A protein surface that mixes charged side chains with hydrophobic ones poses a double problem: a binder must cover the nonpolar patches while compensating any charge it takes out of water. The site considered here, on proteasome subunit alpha from Nanoarchaeales, was of this kind, with lysines and glutamates among the aliphatic residues of its helices and strands.

Target sequence: MDIPSMSLGYDRAITIFSPEGRILQVEYARQAVKSGSTAIGFVTKDGVVIIADKRLHGKLIVNKSIEKIFVVDDHVIATFSGFIPDGRVLLDKARTIAQEYKITFGSPIDILSLVKEIGDIKQVYTQYGGIRPFGVSLIFAGIDADGEAKLFVTDPSGLYYQYYAAVIGEGENKISSLLEEKYDKNITIKEAIKLGIDLLKEVLKDNFTFNRIIAGYIELGKKPVLLEGEEVKKLYEES

The starting binder was a 113-residue nanobody: QVQLQESGGGLVQPGGSLRLSCAASGTTIGYQPLGWYRQAPGKERELVASILLGDVLFYAESVEGRFTISRDNVKNTLYLQMNSLKPEDTAMYYCRDKSRRSWGQGTQVTVSS

In silico complex, binder last:
């Protein structure tokens, strides 16, 4: 049998290539991402936007304590989907990288350099036995010093690309297809919030409610804004 | 860095009015994602009003029609005009920087006869 499987040991304690040229532990990490809550990012003509589902976790948890969109620096917001503890570790690292860069060089880190540092950390975890890959994809959205709005996505392998719009987590294949159809380069933050909510409704169907939704945006020349579900609903209804 | 100072609270009779102010320093308020929150004794802090993208105004249902949020970029101040006050509006009122989750010191509003 030339096809590897979970029972063949390629996926246990060692990050090695299967006969098909895949690292199976990375593939399992990608499955963890696809089971995670959905997040959608946009570059817009007036900034960047992330719209995300933070999921409901029952009535005993304080809903406001559930975080999904994070301020990394004054010019960058981020989110992740997958294994939550891994995402929080990488966001803490991203904040540290951004702060240390600012202290060392006196200016904010460019978004590509930040994303590359995170990608390099993730790539290392695909090369050592006894250490599993990080089970998350991340979206980084921000505005560089030149005024350009940018969006990047990293996957569990440490691979990263720049996007105009992207989705991670549950329903990413369906939403990616719809984004290719509906994304327009002249979209505004307000229009992107409306589109992002409409796309989340396609994934969540009857389970959609605004109290599970969070959004974050950065207008050009302004600081990040994180919105609660009630505020997202207000913006959605006004557009 | 960003410092927020609330003022304008006090004791008022039901049906009365107060105007709360939030003076910001270390930033220009027109670039700050600020909102008003309140916390009554024994309750969680709740969002009362905020100014959103495109100057869209958000109000909690409990205060809509009675409260008005505004800002003055020249004075670098956020306001909350509170009319037709009810005993249920008794709380500590805070302004908050929503980007850094900063809180002000708060200003007490007490509505009683």
């Amino acid at each position: 049998m030339d096809i590897p499987s979970m029972s063949l040991g390629y996926d246990r304690a060692i990050t090695i290539f299967s006969p098909e040229g895949r690292i199976l532990q990375v593939e399992y990490a990608r499955q963890a991402v696809k089971s995670g809550s959905t997040a959608i990012g946009f570059v817009t003509k007036d900034g960047v936007v992330i719209i995300a589902d933070k999921r409901l976790h029952g009535k005993l948890i304080v809903n406001k304590s559930i975080e999904k969109i994070f301020v990394v620096d004054d010019h960058v917001i981020a989110t992740f989907s997958g294994f939550i503890p891994d995402g929080r570790v990488l966001l803490d690292k991203a904040r540290t990288i951004a702060q240390e860069y600012k202290i060392t060089f006196g200016s904010p880190i460019d978004i590509l350099s930040l994303v590359k540092e995170i990608g390099d950390i993730k790539q290392v975890y695909t090369q050592y036995g006894g250490i599993r890959p990080f089970g998350v994809s991340l979206i980084f959205a921000g505005i560089d010093a030149d005024g350009e709005a940018k969006l990047f996505v990293t996957d569990p392998s440490g691979l990263y690309y720049q996007y105009y719009a992207a989705v991670i987590g549950e329903g990413e294949n369906k939403i990616s297809s719809l984004l290719e159809e509906k994304y327009d380069k002249n979209i505004t933050i307000k229009e992107a919030i409306k589109l992002g909510i409409d796309l989340l409704k396609e994934v969540l169907k009857d389970n959609f409610t605004f109290n599970r939704i969070i959004a974050g945006y950065i207008e050009l020349g302004k600081k990040p804004v994180l919105l609660e579900g009630e505020e997202v609903k207000k913006l959605y209804e006004e557009s | 860095q960003v410092q927020l100072q609330e003022s304008g609270g006090g004791l008022v009779q039901p049906g009365g009015s107060l105007r709360l102010s939030c003076a910001a320093s270390g930033t220009t308020i027109g670039y700050q994602p600020l909102g008003w929150y309140r916390q009554a004794p024994g309750k969680e802090r709740e969002l009362v009003a905020s100014i959103l993208l495109g100057d869209v105004l958000f109000y909690a249902e409990s205060v809509e029609g009675r409260f008005t949020i505004s800002r003055d970029n020249v004075k670098n101040t956020l306001y909350l005009q509170m009319n037709s006050l009810k005993p249920e509006d008794t709380a500590m009122y805070y302004c908050r920087d929503k980007s850094r989750r900063s809180w002000g010191q708060g200003t007490q509003v007490t509505v009683s006869s």

All structures and binding outcomes were computed, and none was tested experimentally. Numbering runs sequentially along each chain rather than by an antibody scheme, and edited residues always belong to the binder.

## Design 1

Editing Gly30 to Ser and Val56 to Ile gave a gain in predicted affinity. In CDR2, Ile56 kept valine's contacts with target Lys234, Leu235 and Glu238 and also reached Lys190. In CDR1, Ser30 merely grazed target Lys222. The extra packing may have helped, although neither edit was isolated. This design became the current lead.

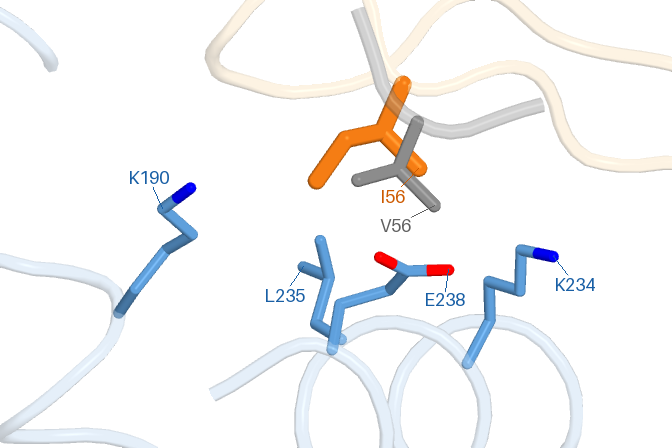
Val56 to Ile beside target Lys190, Lys234, Leu235 and Glu238, with the old side chain gray, the new orange and the target blue. These views use one predicted model apiece and draw its polar contacts as dashes; some don't hold up in repeat predictions, and the text doesn't count them.

## Design 2

With Ser99 to Asn in CDR3, predicted affinity decreased relative to the current lead. Asparagine retained packing against target Pro224 and added a hydrogen bond to its backbone, but binder Leu47 and Ile56 lost target Glu228 and Leu235, respectively. Those losses perhaps outweighed the bond.

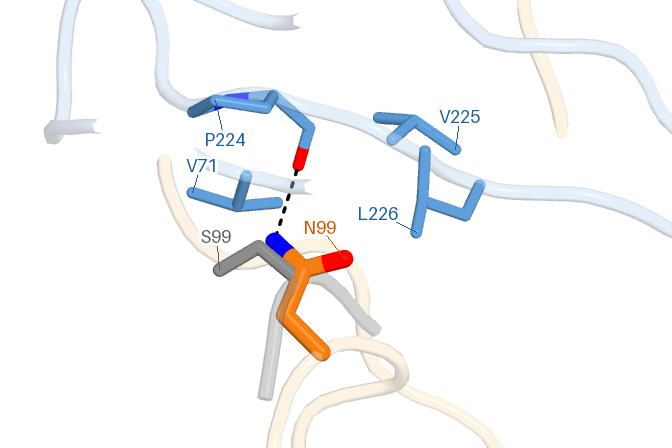
Ser99 to Asn near target Pro224 and Val225.

## Design 3

The affinity prediction for Ile56 to Leu, Phe58 to Arg and Arg101 to Tyr was a steep decline from the current lead. Phe58 had lain against target Glu230, Glu231 and Lys234, and Arg101 had paired with target Glu67. No reliable pose emerged to show which change mattered.

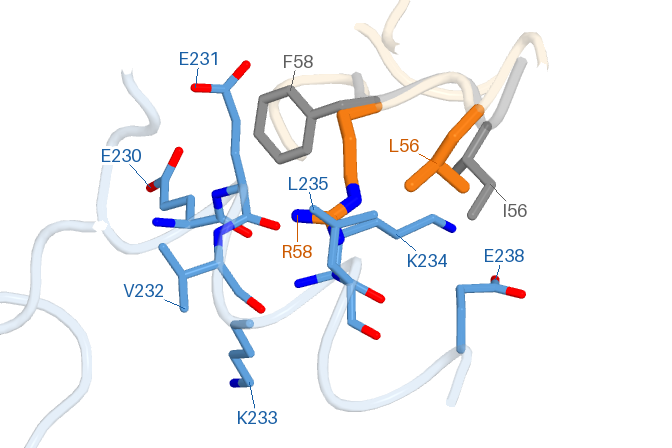
Phe58 to Arg and Ile56 to Leu, overlaid on the earlier pose near target Glu231 and Lys234.

## Design 4

After Lys98 to Glu and Arg100 to Ile, the binder likely bound far more loosely, and its placement was uncertain. Arg100 had lacked a steady partner, whereas Lys98 had contacted target Val225 and Leu226 and formed a salt bridge with Glu231. Charge reversal plausibly turned that attraction into repulsion.

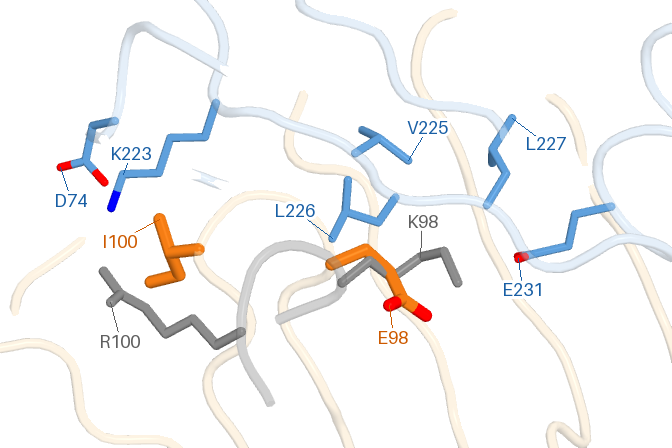
Lys98 to Glu and Arg100 to Ile, overlaid on the earlier pose near target Lys223 and Glu231.

## Design 5

The binder carrying Gln32 to Glu, Leu52 to Phe and Lys98 to Pro was predicted to fall far below the current lead, and could not be placed confidently. Gln32 had touched target Lys223, and Leu52 target Glu231 and Leu235. Proline lacks both lysine's charge and a backbone NH, possibly costing the bonds to target Glu231 and Leu226.

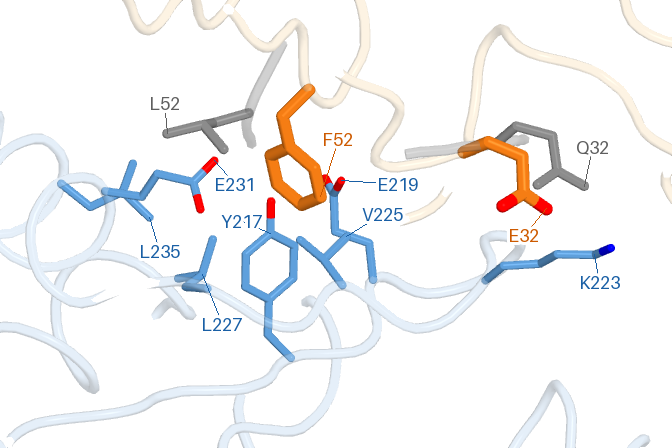
Leu52 to Phe and Gln32 to Glu, overlaid on the earlier pose near target Lys223 and Leu235.

## Design 6

Editing Leu52 to Tyr, Leu53 to Gln and Arg100 to Gln gave a large loss in predicted affinity, with no dependable pose. Leu53 had nestled among target Ile189, Lys190, Tyr217 and Glu219. More polar replacements for the two leucines may have suited their packing roles poorly.

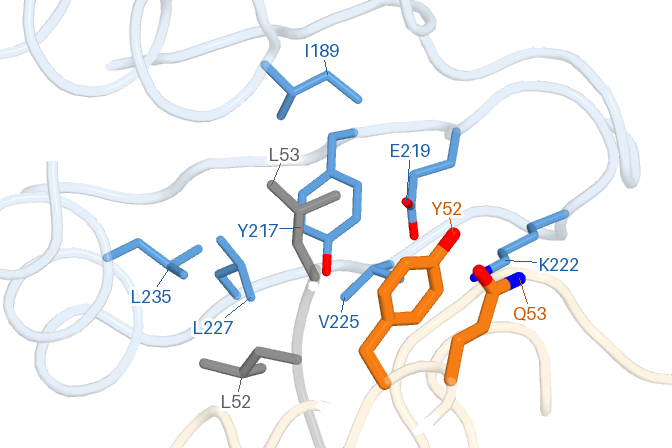
Leu52 to Tyr and Leu53 to Gln, overlaid on the earlier pose near target Ile189, Tyr217 and Leu235.

## Design 7

With Tyr31 to Gly, Ser99 to Asn and Arg100 to Asn, predicted affinity increased. Residue 99 shifted from target Pro224 to Lys223, which Asn100 also brushed. Residue 31 traded a backbone hydrogen bond with target Lys223 for faint contact with Lys222, and contacts elsewhere were lost, leaving the gain unexplained. All three edits entered the current lead, including Asn99, which had been unfavorable alone.

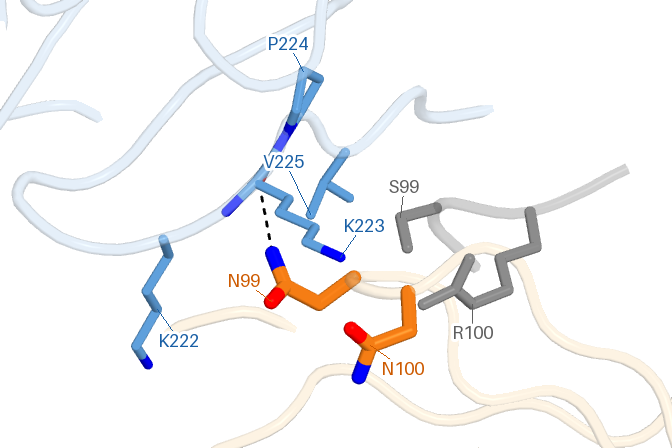
Ser99 to Asn and Arg100 to Asn near target Lys223 and Pro224, with the old binder overlaid on the new pose.

## Design 8

The prediction for Pro33 to Ile, Lys98 to Tyr and Asn100 to Val was a sharp decline in affinity, with the pose unresolved. Pro33 had rested on target Val225. Tyrosine could not preserve the salt bridge to target Glu231, one possible cause among the three edits.

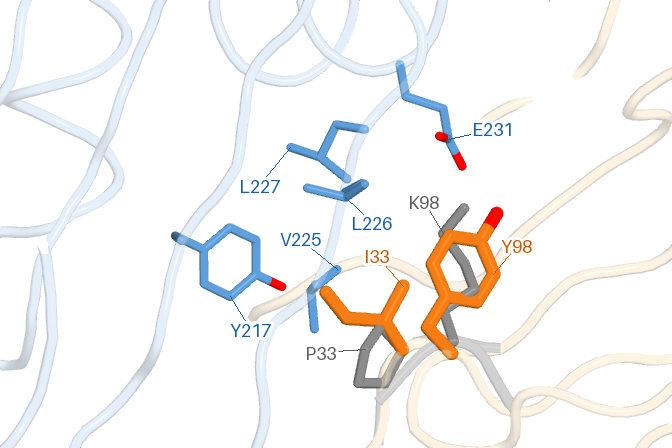
Lys98 to Tyr and Pro33 to Ile, overlaid on the earlier pose near target Val225 and Glu231.

## Design 9

After Pro33 to Trp alone, the binder likely bound much more weakly. No trustworthy pose remained, suggesting that the space proline occupied against target Val225 could not accommodate an indole ring.

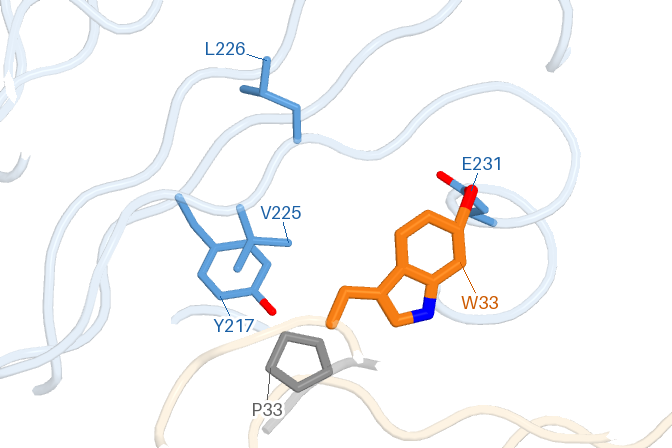
Pro33 to Trp near target Tyr217 and Val225.

## Design 10

The binder carrying Leu57 to Pro and Lys98 to Asn was predicted to underperform the current lead greatly. Residue 57 still skimmed target Lys234, but Asn98 lost the bridge to target Glu231 and found no steady partner. Neighboring CDR2 packing also rearranged, so both the missing charge and proline's backbone constraint may have contributed.

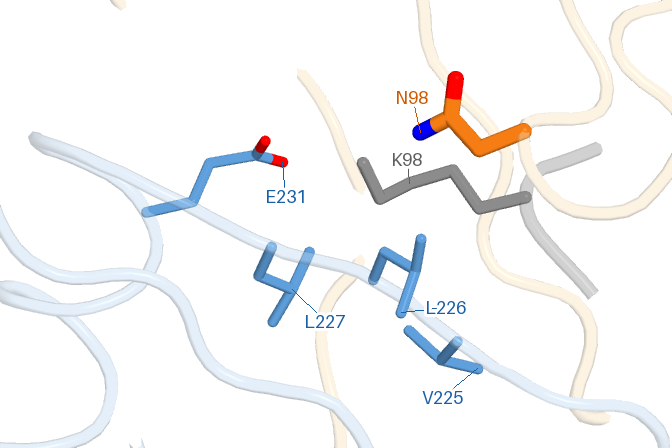
Lys98 to Asn near target Leu227 and Glu231.

## Design 11

Editing Pro33 to Ser and Ser50 to Arg brought a heavy loss in predicted affinity and left the binding geometry undefined. Ser50 had hydrogen-bonded to target Glu231. Arginine, although complementary in charge, may have been too long, and Ser33 offered target Val225 less nonpolar surface.

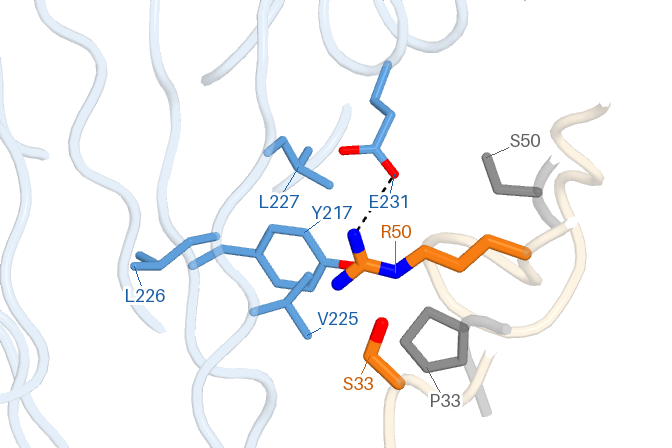
Ser50 to Arg and Pro33 to Ser near target Val225 and Glu231.

## Design 12

With Pro33 to Val, predicted affinity rose far above that of the current lead. Valine kept the contact with target Val225, while binder Leu52 and Lys98 gained packing on target Leu227. Asn100 formed a hydrogen bond to target Lys223, though binder Leu47 and Asn99 lost some packing. A compact, branched residue without proline's ring may have let the loops settle more closely. Val33 was carried forward.

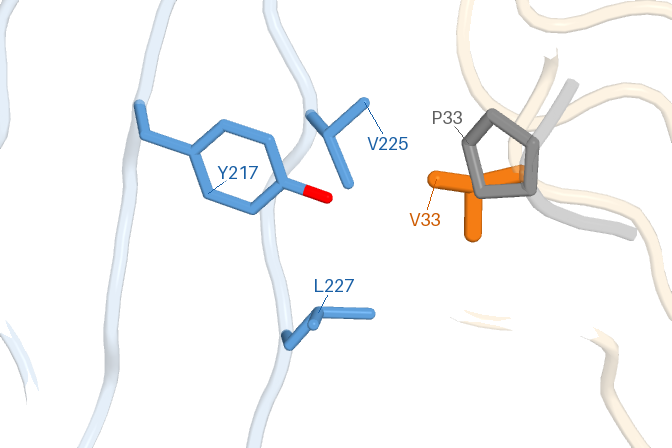
Pro33 to Val near target Tyr217, Val225 and Leu227.

## Design 13

The prediction for Ser50 to Lys and Phe58 to His was a large drop in affinity, without a credible pose. Both original residues had engaged target Glu231. Lysine may have crowded serine's position, while histidine offered a smaller, more polar ring than phenylalanine.

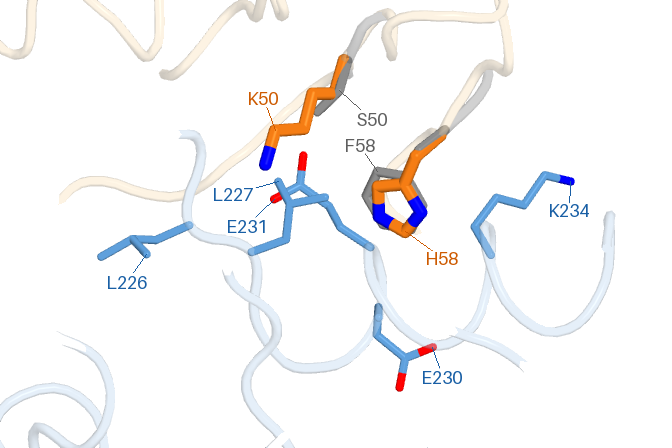
Phe58 to His and Ser50 to Lys, overlaid on the earlier pose near target Glu230, Glu231 and Lys234.

## Design 14

After Ser50 to Asn, Leu52 to Phe and Leu53 to His, the binder likely bound far less tightly, and its orientation was uncertain. The edits may have disturbed both the hydrogen bond to target Glu231 and the leucines' fit around target Ile189, Leu227 and Leu235.

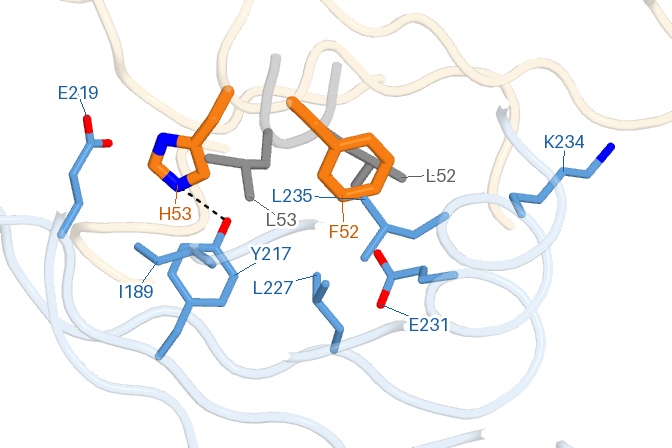
Leu53 to His and Leu52 to Phe near target Ile189, Tyr217 and Leu235.

## Design 15

The binder carrying Gly31 to Asp, Ile56 to Glu and Asn100 to Trp was predicted to trail the current lead by a wide margin. Asp31 preserved a backbone bond to target Lys222. Glu56 gained a salt bridge with target Lys190 but lay near the like charge of Glu238, and Trp100 replaced a hydrogen bond to target Lys223 with packing. Repulsion and lost packing on target Tyr217 and Leu227 may have outweighed the new polar contacts.

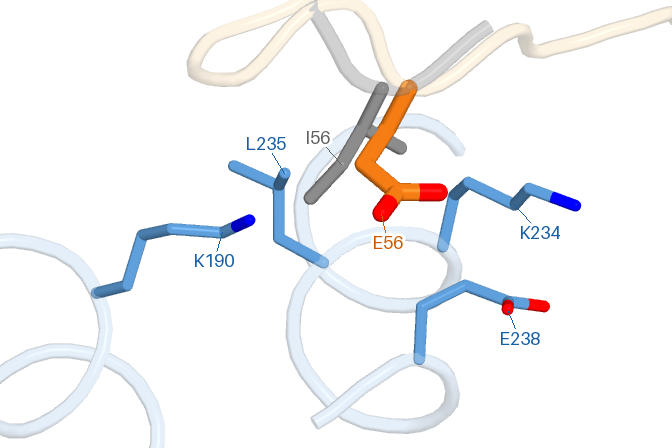
Ile56 to Glu near target Lys190 and Glu238.

## Design 16

Editing Phe58 to Lys and Arg101 to Trp caused a severe loss in predicted affinity, and no convincing pose was found. The ring against the target's Glu230 to Lys234 stretch was removed, as was Arg101's salt bridge, by then with target Asp74. Either could have mattered.

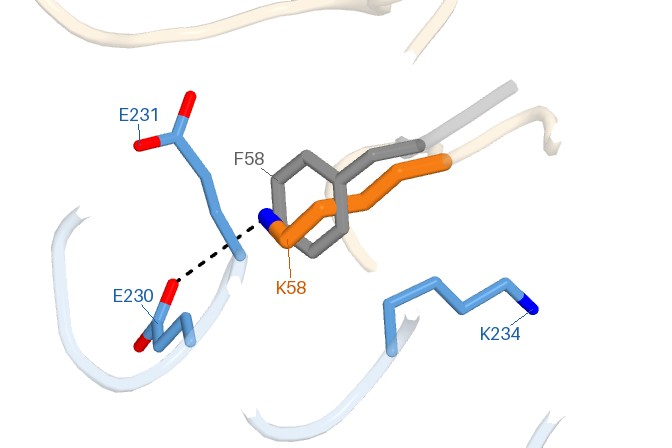
Phe58 to Lys near target Glu230, Glu231 and Lys234.

## Design 17

With Gln32 to Asn, Val33 to Pro and Asn99 to Tyr, predicted affinity fell far below that of the current lead. Residue 32 remained peripheral. Tyr99 gave up asparagine's bond to the target Lys223 backbone but packed against target Val71, Asp74, Lys223 and Pro224, hydrogen-bonding to Asp74. Binder Leu52 and Lys98 lost target Leu227, consistent with undoing the benefit of Val33.

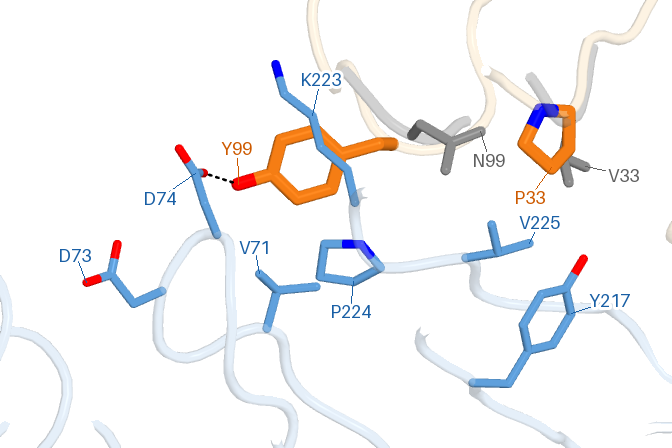
Asn99 to Tyr and Val33 to Pro near target Asp74 and Val225, with the old binder overlaid on the new pose.

## What the predictions favored

Design 12 was the best overall, with a confidently modelled interface and far better predicted binding than the start. It carried Ser30, Gly31, Val33, Ile56, Asn99 and Asn100.

Final sequence: QVQLQESGGGLVQPGGSLRLSCAASGTTISGQVLGWYRQAPGKERELVASILLGDILFYAESVEGRFTISRDNVKNTLYLQMNSLKPEDTAMYYCRDKNNRSWGQGTQVTVSS

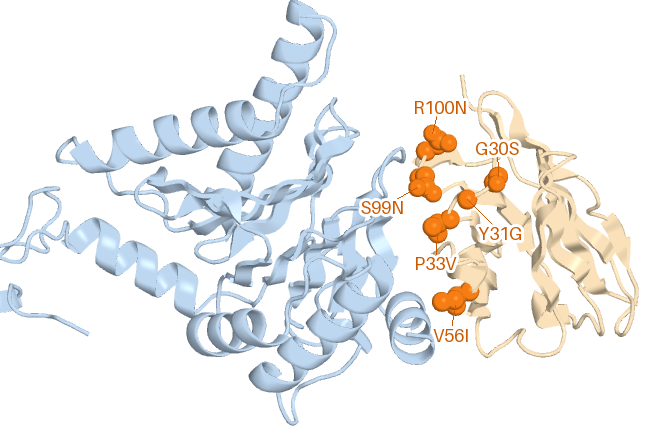
The final complex, with the target pale blue, the binder pale orange and side chains differing from the start as orange spheres.

The predictions favored surrounding target Glu231 with a positive charge at binder position 98, a small hydrogen-bond donor at 50, and nonpolar packing from Leu47, Leu52 and Phe58. Aliphatic residues at binder positions 53 and 56 covered the target around Ile189 and Leu235. The clearest single preference was for valine at 33, against target Val225. In CDR3, Asn99 and Asn100 hydrogen-bonded to target Lys223, and Arg101 paired with target Asp74.

The predictions argued against tryptophan at 33. Less certainly, because these edits came in combinations, they also disfavored replacing Lys98, Phe58 or Arg101, long cations at 50, aromatic or polar substitutes for Leu52 and Leu53, and an acid at 56. Added hydrogen bonds or salt bridges did not by themselves ensure a predicted gain where existing packing was lost.